Q: How does a binder grip a surface where exposed hydrophobic side chains lie beside an acidic helix? That is the problem on this bacterial Cupin type-2 domain-containing protein.

Target: MEAAVPESRAQEVPAWLHFEIDDVREDRAEHGRPWQEFIRVPDLFTGLYEIPAGGEDRQSPHDADEVYHVLSGRATAVVEGDRIEVGPGSVLFVAKGREHRFVDITEDLSVLVFFATARDERDGG

Starting nanobody: DVQLQESGGGLVQAGGSLRLSCAASGSVSDFLLMGWWRQAPGKEREFVARIGLSGKTYLADSVKGRFTISIDSAENTLALQMNRLKPEDTAVYYCFAYDGDAYWGQGTQVTVSS

Computed backbone of the complex, before any changes:
Amino acid sequence: MEAAVPESRAQEVPAWLHFEIDDVREDRAEHGRPWQEFIRVPDLFTGLYEIPAGGEDRQSPHDADEVYHVLSGRATAVVEGDRIEVGPGSVLFVAKGREHRFVDITEDLSVLVFFATARDERDGG
Amino acid sequence: DVQLQESGGGLVQAGGSLRLSCAASGSVSDFLLMGWWRQAPGKEREFVARIGLSGKTYLADSVKGRFTISIDSAENTLALQMNRLKPEDTAVYYCFAYDGDAYWGQGTQVTVSS
């Protein structure tokens, strides 16, 4: 099995990587899906989530704490029934296991999403 | 599994040019970014250049104006054009590709003689 988790600081991943969101957006568009993950390391993963105006957000609660940063667009975030209008510059924290979704997407929504890796799933913990 | 194969390394006099190529077993358009790192003996591996899907390029300050990174989609290769080479450019040059996982070539030696 070659699908092993990369070692931290191993020869497989440089100490740092530089990304431009335009590159991530093009990668996402080529794959034709709303979500494009582009960073995955043991304690963190990150992706770009994009939904066109009038689109539907069909996500389920995640087993990780997460942070949304709205890069562009306008929508309403619904978290456990509470409604919050979001737009460029909005940052939203959602604790693991909480119901959330974007609704009333009135302008093409582009959101950077960070997930903390759940440590309680490791052996010996 | 992704495989990267470098070519084009060798010995060149200071002031000369070399062109490195990196062939990928998958499509170069499947990678979020590709790039070149280098490592001289006794030194840490260092960033040289990268190119993303949008075509934006970034080069280390030490090589700006001398090196050019590009992707040839028709040939399915990543290239590094190295002009006005200096002895301090002597290193093993590694092709790098990233799609959420990191992939490295085995490296190609570049030696710049004074």

A: It must cover the greasy patch without stranding charges away from water. The structures here are modelled, and every verdict on binding reflects a prediction's rating of the interface, not a measurement. Numbering is sequential along each chain, not by antibody convention. Replaced residues belong to the binder, and their contact partners to the target.

Q: The first round makes Y58->L and F96->G. What happens?

A: Y58 in CDR2 lies against H18 and hydrogen-bonds to E20, while F96 in CDR3 covers P14 and L17. The variant is predicted to bind far worse than the start, and has no reliable pose. Glycine may leave a hydrophobic gap.

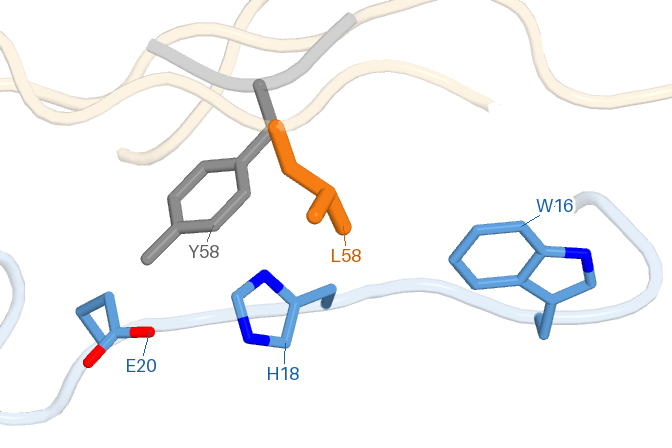
Y58->L near target W16, H18 and E20, with the old side chain gray, the new one orange and target residues blue. Here and below, any dashes link polar atoms that lie close in one sampled model; only those that persist from model to model count as bonds in the text.

Q: What about S54->K with Y98->W?

A: S54 in CDR2 hydrogen-bonds to D23, and Y98 in CDR3 meets L17, F19 and F38. The pair comes out ahead and becomes the running best. K54 lies along D22, D23 and E26, while W98 adds V13 and preserves a hydrogen bond to the F38 backbone. Complementary charge, a broader ring or both could help.

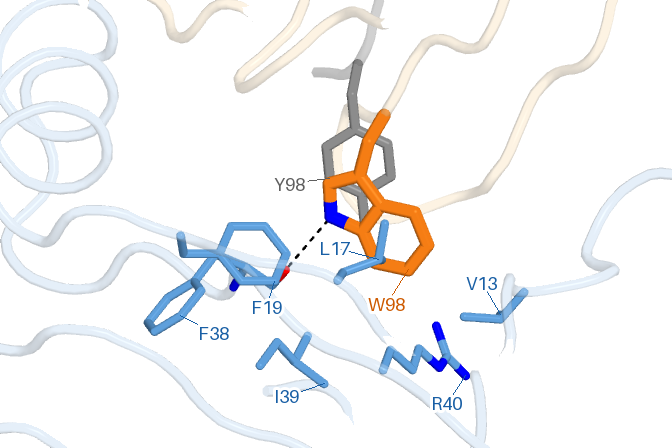
Y98->W among target V13, L17, F19 and F38.

Q: And Y58->W with F96->Y?

A: These enlarge the rings facing H18 and E20, and P14 and L17, respectively. The calculation strongly disfavors them against the running best and cannot place the binder confidently. Crowding or a buried hydroxyl might be responsible.

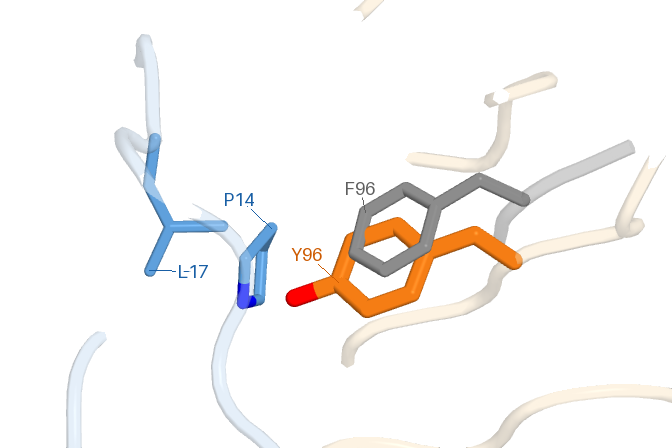
F96->Y beside target P14 and L17.

Q: How do Y58->I and G100->P fare?

A: Y58 bonds to E20, while G100 in CDR3 only grazes R40. Predicted binding is about level, so the running best stays. In a shifted pose, I58 retains only H18 and P100 meets E37 through R40. Gains may offset losses.

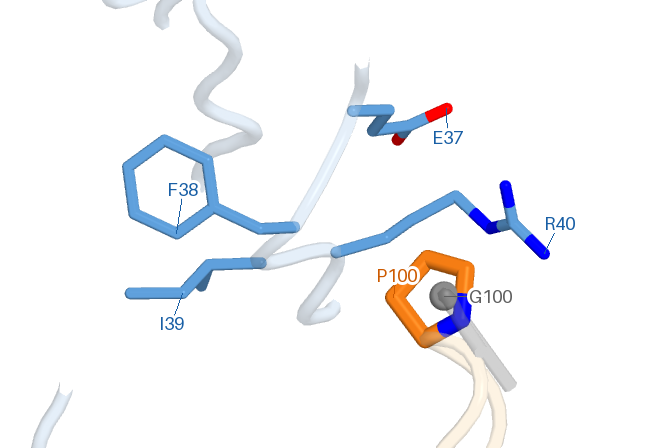
G100->P beside target E37 through R40.

Q: What of G52->D with Y58->K?

A: G52 in CDR2 just brushes D23, and Y58 rests on H18 and E20. This variant falls far behind in the prediction, with no dependable pose. An aspartate so near target D23 could be repelled.

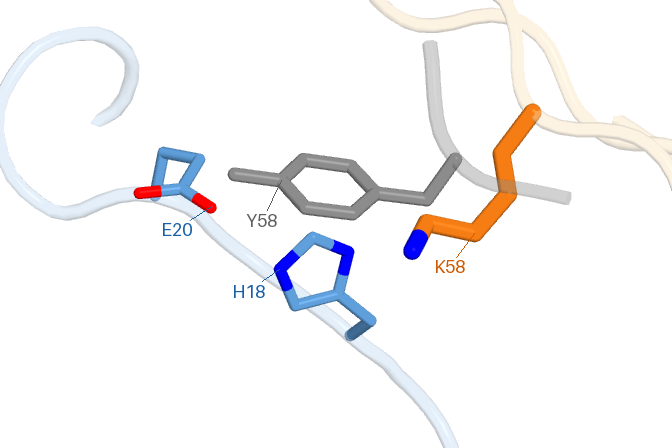
Y58->K near target H18 and E20.

Q: And R50->H with D101->H?

A: R50 in CDR2 forms a salt bridge with D23 and bonds to the H18 backbone, while D101 in CDR3 has no stable partner in the running best. The prediction is essentially unchanged, and neither is kept. H50 hydrogen-bonds to H18, suggesting that the salt bridge is dispensable.

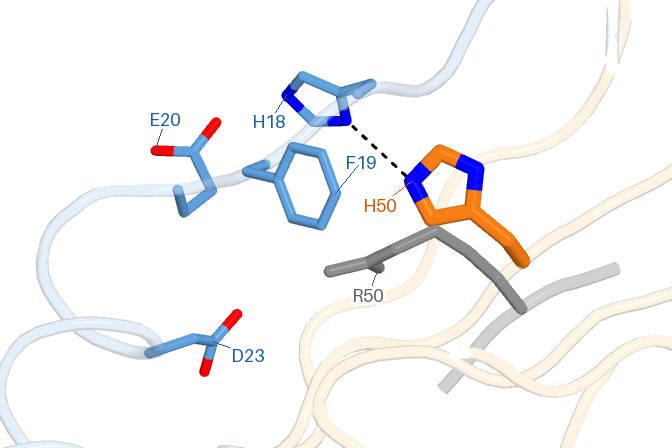
R50->H near target H18, F19, E20 and D23.

Q: What do L32->T and Y58->L do?

A: L32 in CDR1 nestles among F19, D23, V24, D27 and F38, and Y58 spans H18 and E20. The pair is predicted to bind much worse. T32 keeps F19 and bonds to D27, while L58 keeps only H18. Reduced packing at both sites is a plausible cause.

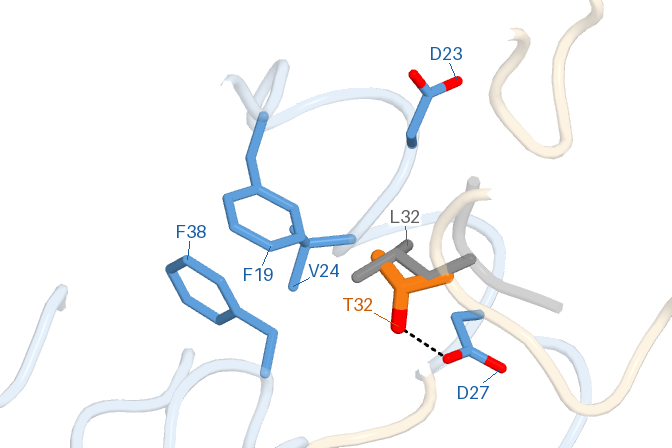
L32->T among target F19, D23, V24, D27 and F38.

Q: How about L33->F with G100->A?

A: L33 in CDR1 touches F19, and G100 skims R40. The result comes out behind in the prediction. F33 still meets F19, and A100 gains E37 through I39 plus a backbone hydrogen bond with R40. But the pose shifts and binder L32 loses F19, D23 and V24, which may outweigh those gains.

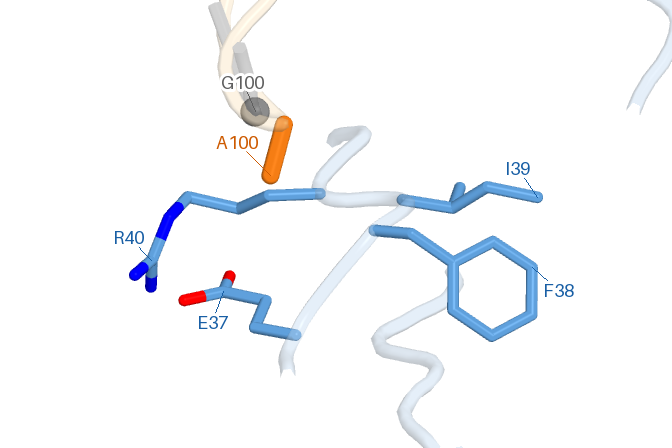
G100->A alongside target E37 through R40.

Q: And L53->M with D101->N?

A: L53 in CDR2 lies on the helix at D23, E26 and D27, while D101 lacks a lasting contact. The calculation heavily disfavors the pair. M53 scarcely reaches D27, N101 stays unengaged, and binder L32 again loses packing. The fit against the helix seems to loosen.

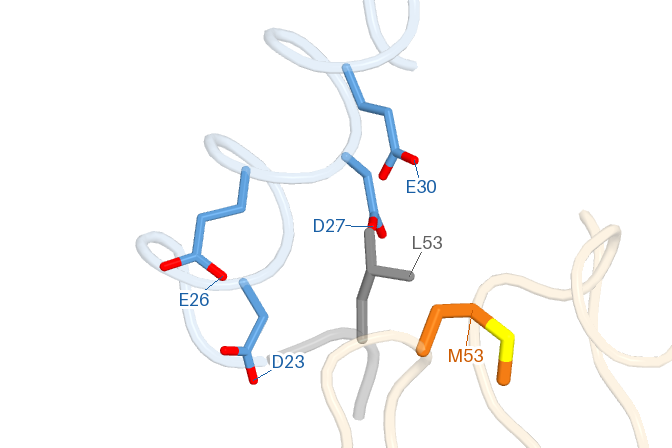
L53->M near target D23, E26, D27 and E30.

Q: What follows from L32->W and K54->H?

A: L32 sits between the helix, F19 and F38, and K54 runs along D22, D23 and E26. Predicted binding is far worse. The pose changes, with W32 on E37 through R40 and H54 on E26 and E30. Tryptophan may be too large for leucine's niche, and histidine offers less positive charge.

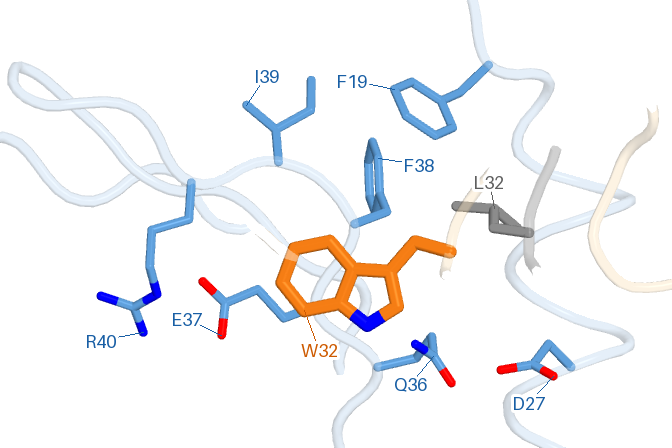
L32->W with target F19, D27 and Q36 through R40.

Q: What about G52->S with Y58->V?

A: G52 sits at the edge of D23, and Y58 contacts H18 and E20. The variant comes out far behind in the prediction. No trustworthy pose emerges, so contacts cannot explain why.

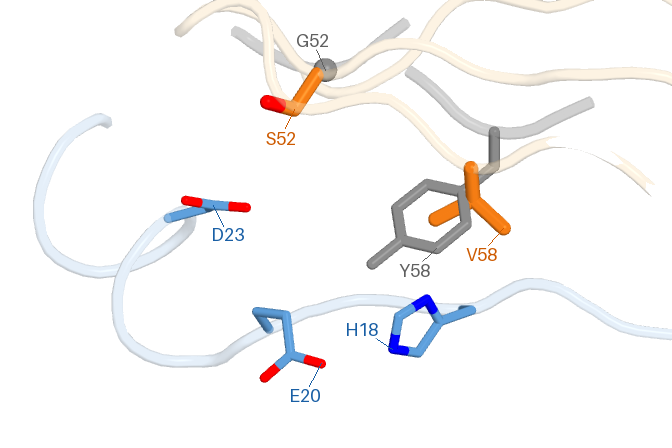
Y58->V and G52->S near target H18, E20 and D23.

Q: And Y58->R with D101->Q?

A: Y58 donates its bond to E20, while D101 has no regular partner. These are strongly disfavored by the calculation, and the pose is unresolved. A nearby acid is apparently no guarantee that arginine will suit.

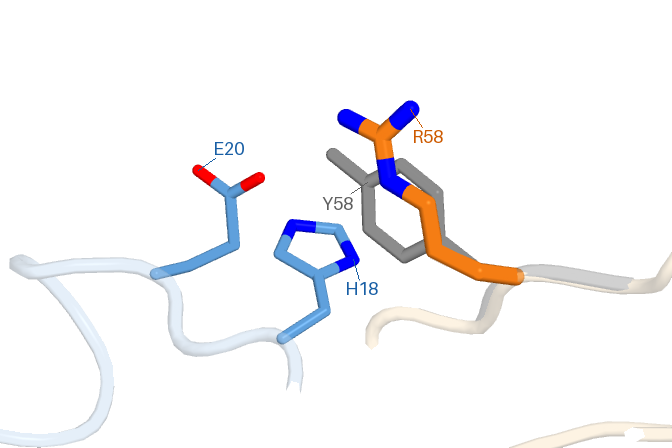
Y58->R laid onto the earlier design's pose, near target H18 and E20.

Q: How do L53->R and W98->F compare?

A: L53 leans on the helix, and W98 covers V13, L17 and F19 while bonding to the F38 backbone. The pair is predicted to bind far worse, with no settled placement. Phenylalanine's side chain cannot donate that bond, though arginine may also fit poorly.

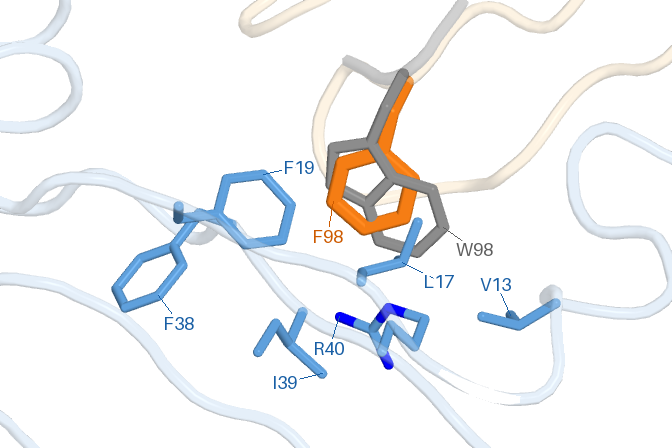
W98->F among target V13, L17, F19 and F38.

Q: What of R50->M with L53->N?

A: R50 engages H18 and D23, and L53 meets D23, E26 and D27. The prediction puts this far behind, without a credible pose. Since histidine is tolerated at binder position 50, suspicion leans toward losing the leucine, but neither replacement is isolated.

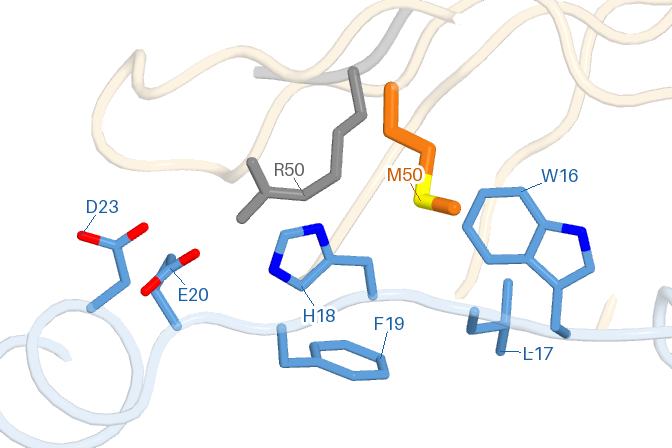
R50->M near target W16 through E20 and D23.

Q: And R50->E with G100->L?

A: R50 pairs with D23 and bonds to H18, while G100 hardly reaches R40. The calculation favors this pair, making it the running best. E50 hydrogen-bonds to H18, and L100 covers the strand from E37 through R40. As the pose shifts, binder K54 forms a salt bridge with E30 and binder W37 meets W16. Added hydrophobic burial may help, though the proline and alanine variants reach that strand without a net gain.

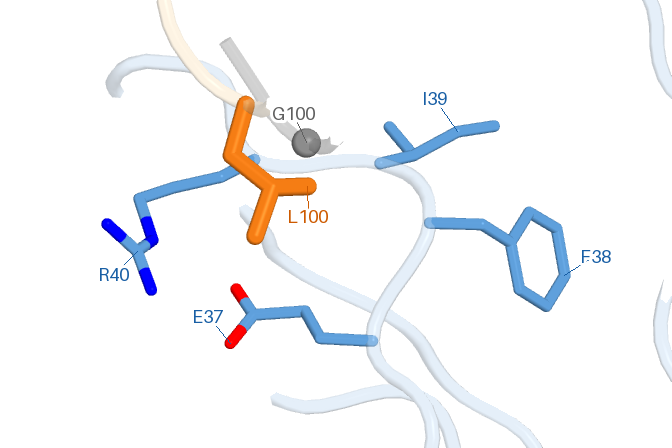
G100->L beside target E37 through R40.

Q: What happens with K56->R and Y58->L?

A: K56 in CDR2 now forms a salt bridge with D23, and Y58 touches only H18. The variant is predicted to bind better, and both replacements carry forward. R56 keeps the bridge and adds E20, while L58 meets W16 and H18. Tyrosine's bond to E20 is already gone in this pose, perhaps making leucine more acceptable than in earlier rounds.

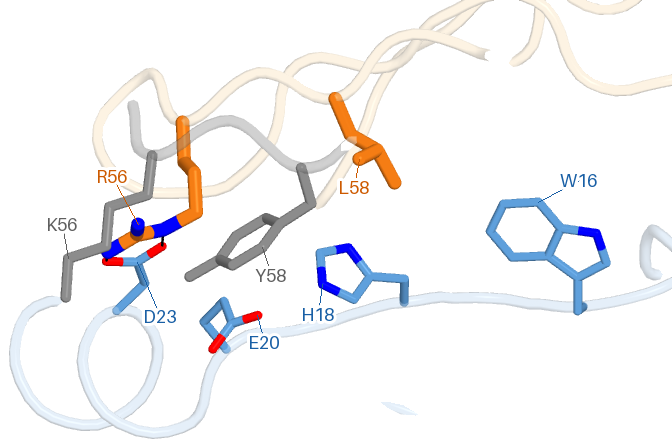
K56->R and Y58->L near target W16, H18, E20 and D23.

Q: And L33->Y with L100->I?

A: L33 rests on F19, and L100 on E37 through R40. This comes out behind the running best in the prediction. Y33 adds L17 and I100 keeps the same partners, so the contacts leave the decline unexplained.

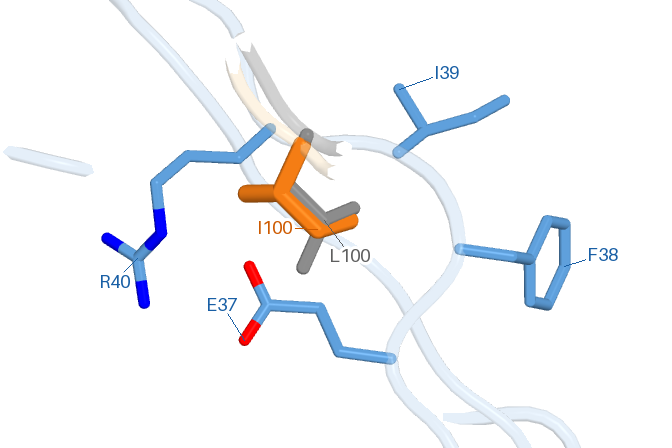
L100->I alongside target E37 through R40.

Q: How about R56->G with L100->Y?

A: R56 engages E20 and D23, while L100 spans the strand. Predicted binding is much worse. G56 has no stable contact, and Y100 bonds to Q36 but retains only E37. Losing both the salt bridge and strand coverage probably hurts.

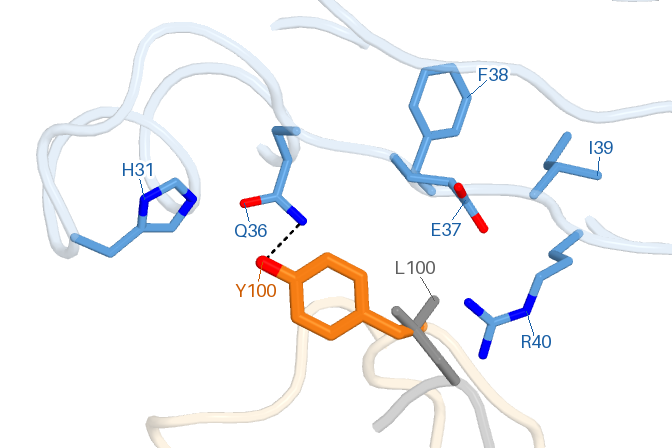
L100->Y near target H31 and Q36 through R40.

Q: And L58->D with A102->G?

A: L58 lies against W16 and H18, while A102 in CDR3 brushes A10, E12 and V13. The calculation disfavors the pair. D58 merely grazes H18, and G102 remains peripheral. Lost hydrophobic contact with target W16 is a likely cost.

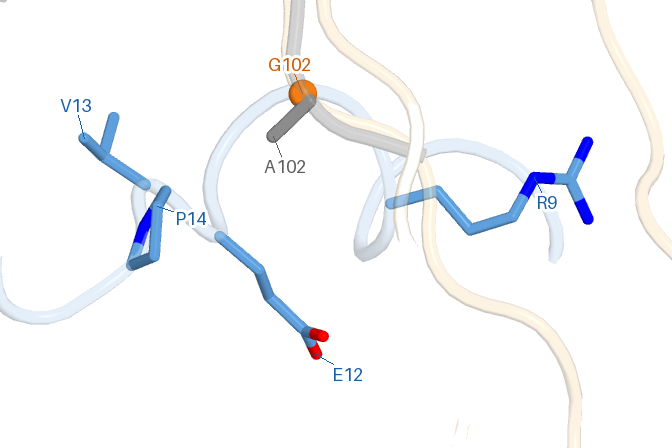
A102->G near target R9, E12, V13 and P14.

Q: Which design is best overall?

A: The one carrying R50->E, S54->K, K56->R, Y58->L, Y98->W and G100->L. It is predicted to bind far better than the start, with a confidently modelled interface.

Its sequence: DVQLQESGGGLVQAGGSLRLSCAASGSVSDFLLMGWWRQAPGKEREFVAEIGLKGRTLLADSVKGRFTISIDSAENTLALQMNRLKPEDTAVYYCFAWDLDAYWGQGTQVTVSS

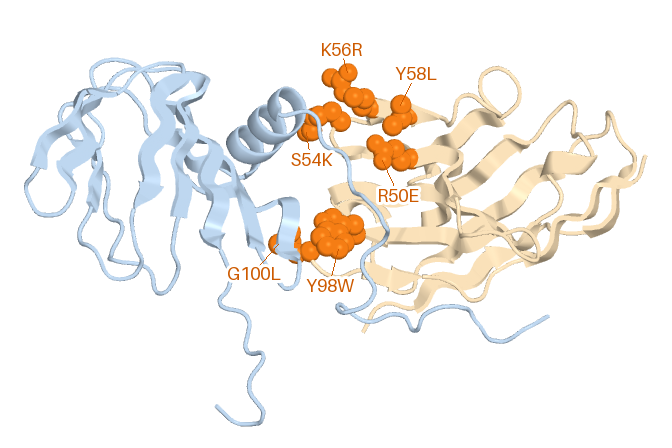
The final complex, with the target pale blue, the binder pale orange and side chains that differ from the start as orange spheres.

Q: What does this target want from a binder?

A: The predictions favor a hydrophobic center with positive charges toward the acidic helix. Binder F96 and W98 cover the target's loop around P14, L17 and F19, with W98 also bonding to the F38 backbone. Framework W37, F47 and W104 support them at target P14 and W16. Leucines suit binder positions 32 and 33 against F19, 53 against the helix, 58 against W16 and H18, and 100 against the strand. Binder K54 and R56 pair with target E30 and D23, and E50 bonds to H18.

The calculations discourage variants that enlarge binder L32 or L33, replace G52, L53 or F96, put a charge at 58, or strip away R56. Because replacements come in pairs, individual blame stays uncertain, and as leucine at 58 shows, the same side chain can fare differently with another pose and other neighbors.